Substitutions in an antibody Fv modelled against a RelE/StbE family toxin

A methionine, set in a helix among lysines and leucines, is the most distinctive residue of the site considered here. The target is an addiction module toxin of the RelE/StbE family from Candidatus Nomurabacteria, possibly a single domain of it. All structures and outcomes are computed rather than measured, and real binding may differ.

Target: MLSIIESKKYKKSLKLYMQNKNFDVSKLEKIIELIQKRIPLDAKYHDHKLKGQLEGIRECHIYPNILLLYKILDKELILLLVDIGSHPKFF

Starting design: VH: QVQLKQSGAELVRPGASVKLSCKASGYTFTDHYLNWLKKRPGQGLEWIARILPGGPFIYYNENFKDKATLTAEKSSSNVYMQLSSLTSEDSAVYFCARLGDDDSPDDFEAIDVWGTGTTVTVSS VL: DIVMTQSQKFMSTSGGDRVSITCKTSQNVNDDLAWFQQKPGQSPKLLIYSAENRHTGVSDRFTGSGSGTEFIFTISYAQSEDLADYFCHQDLILPYTFGAGTKLELK

Modelled complex:
């Protein structure tokens, strides 16, 4: 089971989304639990690696329009939670 | 002026449950993570869990996920921790503590305010 | 879990001397390390955050240094009010962990 590191950007973004009444944080918690346990995400989450400047980072969809960016450091057994945001924030 | 007021000492029987409270004042309750910690005599502090009030819990220490349950009540600015199936190993002082942070360029983030602690004694 | 090791359980001072306490971590915690002071019957008090930054109102006699896996907390001129337990804390990697503490005592 991976140990978790939260970036400061992730924690700030989470605070903003938790103030949004339409954001169910339990969906995010379930996704993180699956990733932390190395359980493959269902196809509906559209989990994939990013390229270019975000190389090494993965994204998946908490909602169709809200992404979790994360990275797995395999040697260290760490799940790095990079950020939460909409597609335009990152691209 | 930030304060965390904790409920009074508890004397409980093995197998019972207890619910501890931590009332926040002097800041916007939903803007800061709040931690619970356990201190037994002769041992270092153990981190139990962290909550951002106003939503479901995000992170429990794996060692406490079947022992502790955190809830929050925004209207009263209270965070609660219920400890279940109590044993002598649960006898300790329990602290709530705020994670302070700001948006300044120096990016301050640290546990900056602690409650006074609640002593739980599980009688054998 | 990240193990936080304070090699000295006790340290003694005659007053006016320099005292240094080391905290070693089992993994790299960058600079996400804090130092706390706890006097008997009191709650912990934050002294140093982010390895080397003094918290507001903390005496400049207290300094922190280090990064990665080795950190040092220093009292430049120990005074009687500094007799307390001092412990390190990492808040980078969940679960957060604490050192067992170093008690500063009068010789």

The prefixes H: and L: mark the binder's heavy and light chains, each numbered sequentially; unprefixed residues belong to the target. The starting design, which the model cannot place reliably on the target, is the first running best.

Trial 1. For the binder carrying D to I at position H:102, predicted association is disfavored relative to the running best. This CDR-H3 substitution trades an acid for a hydrophobic group, but neither design docks convincingly, so contacts offer no explanation.

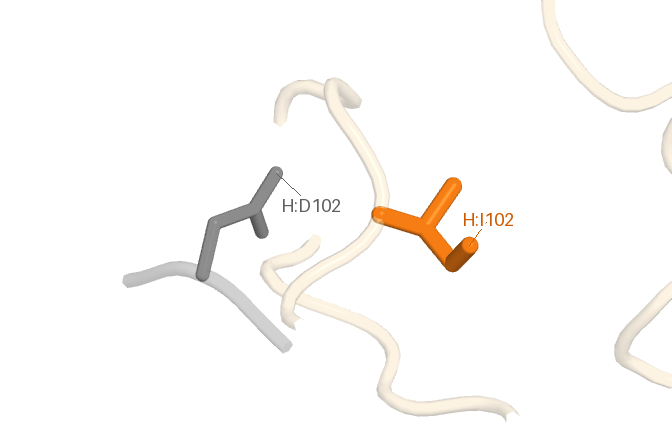
D to I at H:102, old binder overlaid on the new pose, with old side chains gray, new ones orange and target residues blue (none is close enough here). Each close-up shows one of several predicted models, with close polar atoms joined by dashes; the text counts only contacts that most of the models share.

Trial 2. I to V at position H:58, D to E at L:32 and I to L at L:93 together give a predicted loss. These conservative substitutions in CDR-H2, CDR-L1 and CDR-L3 leave the pose uncertain, and their effects cannot be separated.

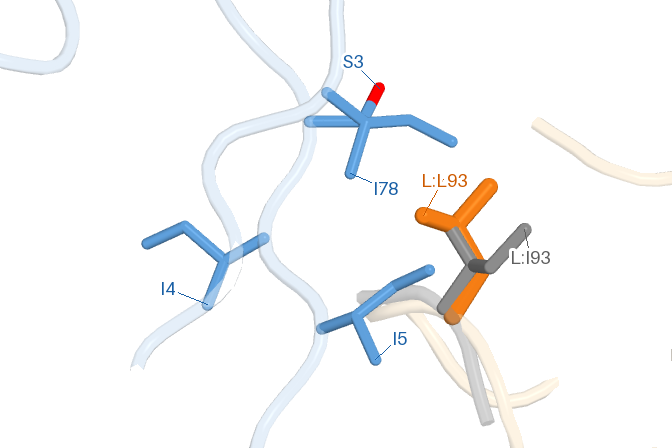
I to L at L:93, with target S3, I4, I5 and I78.

Trial 3. D to A at position L:32 probably brings a large gain in predicted affinity. The binder now takes a definite pose, although the alanine makes no persistent target contact. Removing the carboxylate may help indirectly, perhaps by letting neighboring loops settle. This design becomes the running best.

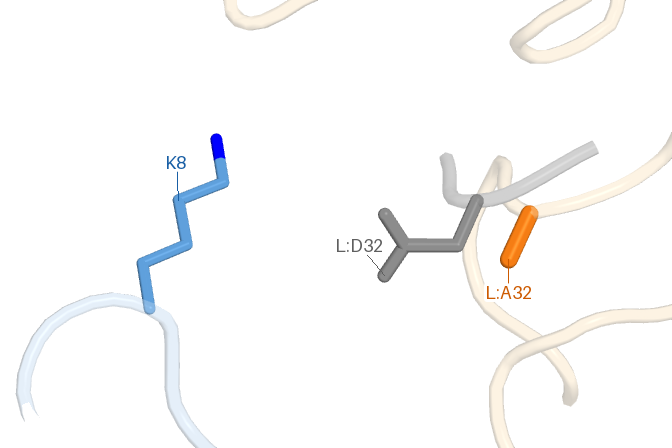
D to A at L:32, with target K8.

Trial 4. The pairing of D to K at position H:31 with S to D at H:104 is predicted to be favorable for binding. H:31, in CDR-H1, keeps its backbone hydrogen bond to K15, while H:104, in CDR-H3, has no lasting contact in either form. H:D107 loses its packing and salt bridge with K8. The contacts do not explain the gain; both substitutions are carried forward.

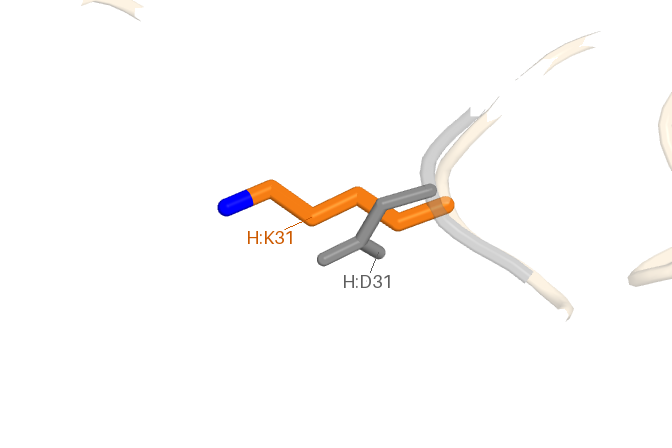
D to K at H:31, with no target residue near enough to draw.

Trial 5. Combining I to L at position H:58 with Y to R at H:59 greatly destabilizes the modelled complex. H:58 loses its backbone hydrogen bond to E29. The arginine forms a salt bridge with E6, but the tyrosine's packing on I4 and Q36 and its hydrogen bond to Q36 disappear. H:Y33 gains contacts with K11 and K15, while H:F57 leaves L28 and H:E62 leaves M1. The new contacts apparently cannot replace the original CDR-H2 fit.

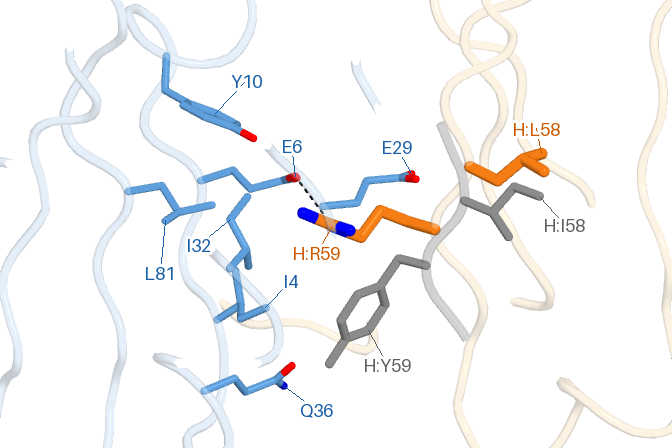
Y to R at H:59 and I to L at H:58, with target residues including I4, E6, E29 and Q36.

Trial 6. With R to N at position H:50, F to K at H:57 and L to S at L:92, predicted association is strongly disfavored, and no reliable pose remains. Previously, H:R50 pairs with E6, L:L92 rests on I5, and H:F57 lies against L14, M18, V25, L28 and E29. A lysine plausibly suits that largely nonpolar patch poorly, though any of the three could be responsible.

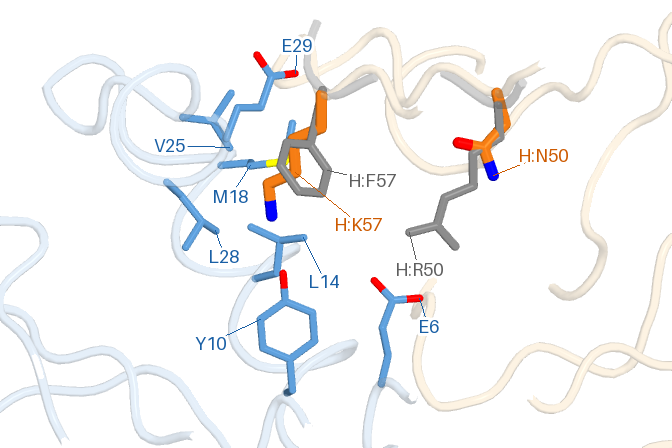
F to K at H:57 and R to N at H:50, overlaid on the earlier pose, with target residues including E6, L14, M18, V25 and L28.

Trial 7. For G to S at position H:54 with L to P at L:92, the predicted verdict is a large loss. H:54 only grazes M18 in either form. The proline gives up the leucine's packing on I5 and merely brushes I4, I5 and E6, which may weaken the hold on this strand. Heavy-chain packing on L28, Q36 and K11 also goes, while H:D107 regains K8.

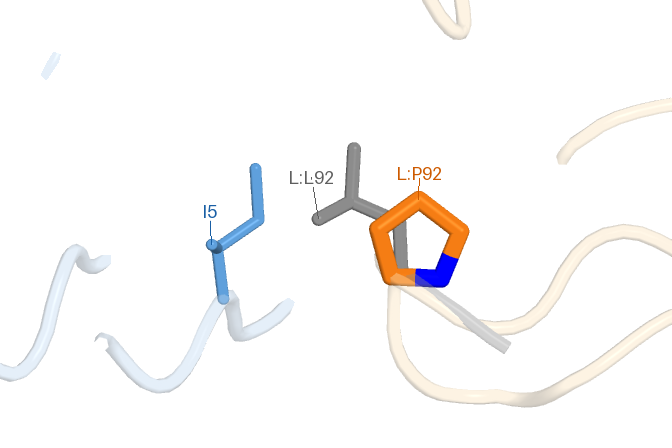
L to P at L:92, with target I5.

Trial 8. L to Y at position H:52 probably makes no real difference to predicted affinity. Both side chains pack on K15 and M18, suggesting that either can cover the methionine and the lysine's hydrocarbon stem. The H:K31 hydrogen bond and packing on L28 and K11 lapse at no evident net cost. The running best keeps leucine.

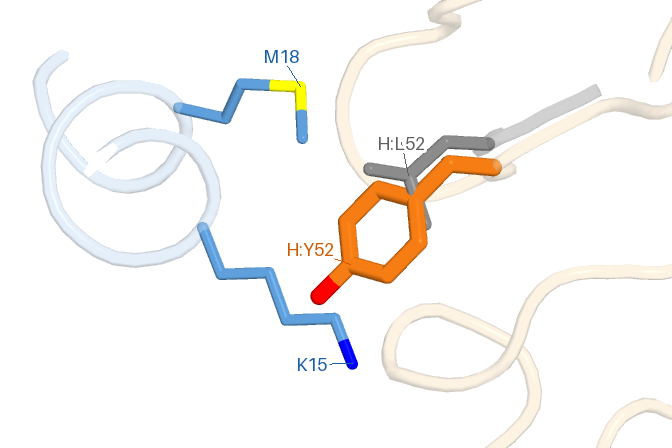
L to Y at H:52, with target K15 and M18.

Trial 9. G to S at position H:55 is predicted to be highly unfavorable for binding. Glycine skims M18 and V25, whereas serine packs on M18. Despite added contacts with K8 and K15, H:F57 leaves L28, and the hydrogen bonds from H:I58 to E29 and H:Y59 to Q36 break. A hydroxyl beside this nonpolar surface may displace CDR-H2.

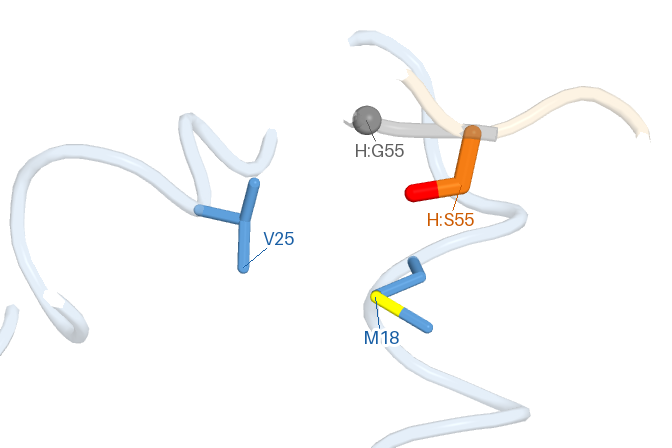
G to S at H:55, with target M18 and V25.

Trial 10. Y to L at position H:33 markedly destabilizes the modelled complex. The tyrosine lightly touches E6, L14 and K15; the leucine holds no steady contact. H:Y59 also stops packing on Q36, and H:E109 on K11. The aromatic ring may matter chiefly as a support for surrounding loops.

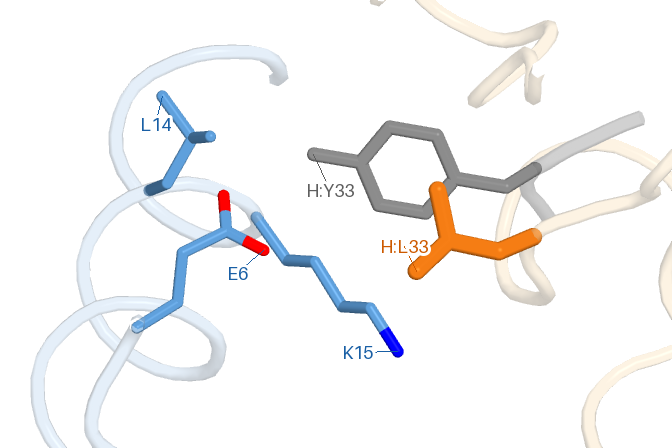
Y to L at H:33, with target E6, L14 and K15.

Trial 11. For the binder carrying L to D at position H:52, predicted association is weaker than for the running best. Aspartate still packs on M18 and forms a salt bridge with K15, but H:D101 loses its own bridge to that lysine. H:D107 pairs with K8, and H:E109 stops packing on K11. K15 seems simply to exchange partners while losing nonpolar cover.

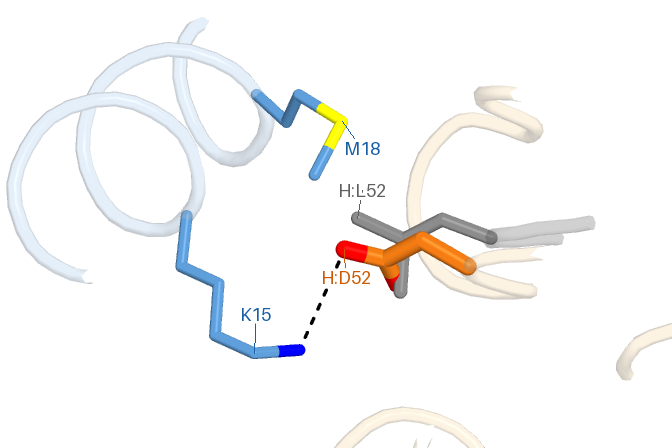
L to D at H:52, with target K15 and M18.

Trial 12. Y to W at position H:33, L to Y at H:52 and L to I at L:94 together give a predicted gain. The tryptophan lightly touches L14 and K15, and H:52 still covers K15 and M18. L:94 keeps its packing and backbone-to-backbone hydrogen bond with I4 but leaves E6. H:Y59 now packs on E6 and hydrogen-bonds to E6 and Y10 instead of Q36, while the H:R50 salt bridge and H:K31 hydrogen bond disappear. The rearrangement around E6 may underlie the gain, but no single substitution can be credited. All three are carried forward.

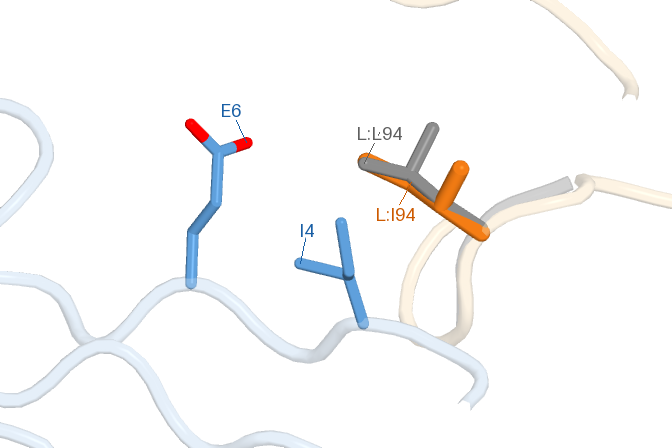
L to I at L:94, with target I4 and E6.

Trial 13. F to Y at position H:57 with E to V at H:109 probably causes a large drop in predicted affinity, and the pose becomes uncertain. One substitution brings a hydroxyl to the patch around L14, M18, V25 and L28; the other removes the acid paired with K11. Either could be costly.

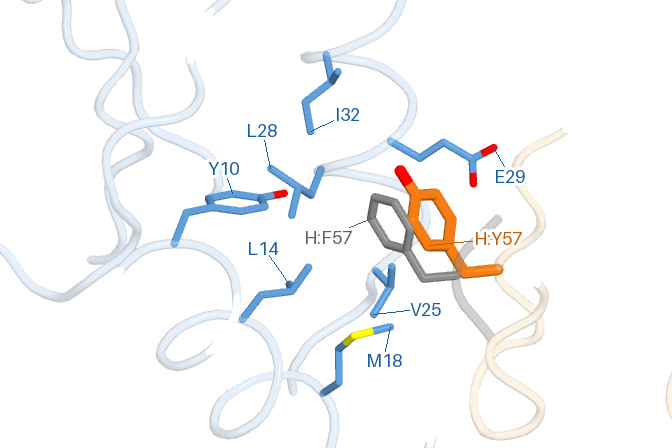
F to Y at H:57, with target residues including L14, M18, V25 and L28.

Trial 14. I to L at position L:93 is predicted to be very unfavorable for binding. Leucine keeps the packing on I5 and adds I78, and H:R50 regains its salt bridge with E6, so the contacts do not account for the loss. Isoleucine's β-branching may better support the extended backbone beside the target strand.

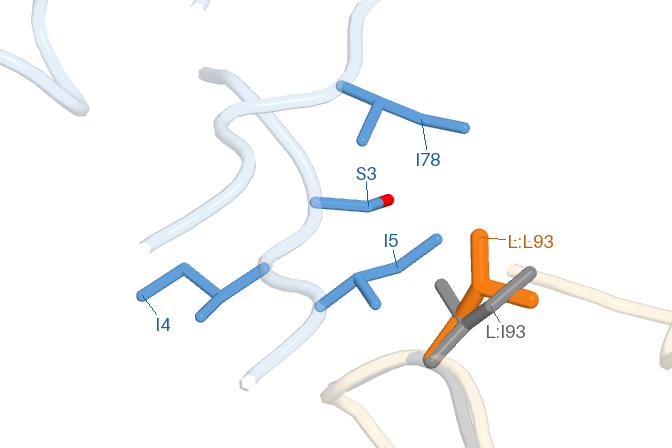
I to L at L:93, with target S3, I4, I5 and I78.

Trial 15. Y to F at position H:52 with G to P at H:55 leaves the modelled complex about as stable as before. Phenylalanine preserves the packing on K15 and M18, and proline packs on M18 and V25, which glycine only skims. Set against trial 9, this suggests that a nonpolar side chain can fit at H:55. The running best is unchanged.

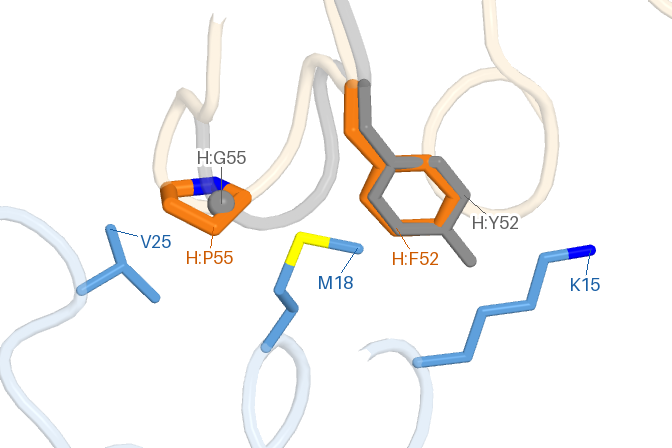
Y to F at H:52 and G to P at H:55, with target K15, M18 and V25.

Trial 16. With Y to E at position H:52 and E to D at H:109, predicted association is strongly disfavored, and the binder cannot be placed reliably. An acid replaces the ring covering K15 and M18, echoing trial 11, and the shorter aspartate may not reach K11. Their contributions are unresolved.

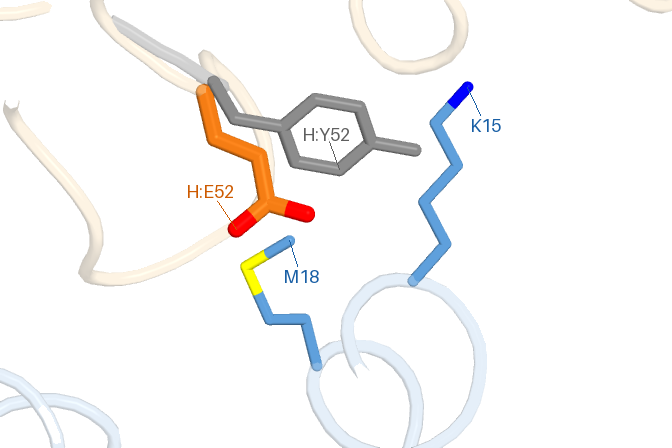
Y to E at H:52, overlaid on the earlier pose, with target K15 and M18.

The best design overall comes from trial 12 and is predicted to bind far better than the start, with a confidently modelled interface. It carries H:K31, H:W33, H:Y52, H:D104, L:A32 and L:I94.

Final design: VH: QVQLKQSGAELVRPGASVKLSCKASGYTFTKHWLNWLKKRPGQGLEWIARIYPGGPFIYYNENFKDKATLTAEKSSSNVYMQLSSLTSEDSAVYFCARLGDDDDPDDFEAIDVWGTGTTVTVSS VL: DIVMTQSQKFMSTSGGDRVSITCKTSQNVNDALAWFQQKPGQSPKLLIYSAENRHTGVSDRFTGSGSGTEFIFTISYAQSEDLADYFCHQDLIIPYTFGAGTKLELK

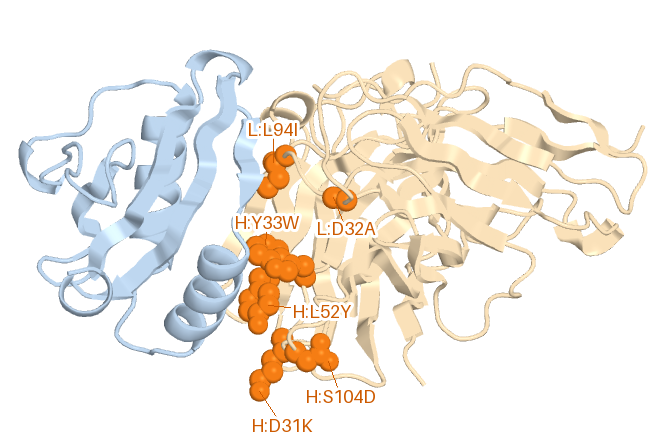
The final complex, with the target pale blue, the binder pale orange and side chains differing from the start as orange spheres.

Against this target, the predictions favor nonpolar cover for the helical surface around M18: phenylalanine at H:57, and leucine or an aromatic residue at H:52. Alongside, H:I58 hydrogen-bonds through its backbone to E29, and H:Y59 engages I4, E6 and Y10. The strand at I4 and I5 takes aliphatic side chains at L:92 to L:94, specifically isoleucine at L:93, and a backbone hydrogen bond from L:94. Salt bridges join H:D101 to K15, H:E109 to K11 and framework H:K65 to E33, although H:K65 also lies near the like-charged K37; H:E62 packs on M1. Alanine at L:32 and an aromatic ring at H:33 are favored despite little direct contact.

The predictions disfavor acids at H:52, serine at H:55, leucine at H:33 or L:93, and replacing the aspartate at H:102 with isoleucine. Changes at H:57 to H:59, H:109 and L:92 also fare poorly, though they are tested only in combinations. An added salt bridge or packing contact does not by itself improve predicted binding, particularly when existing contacts are displaced.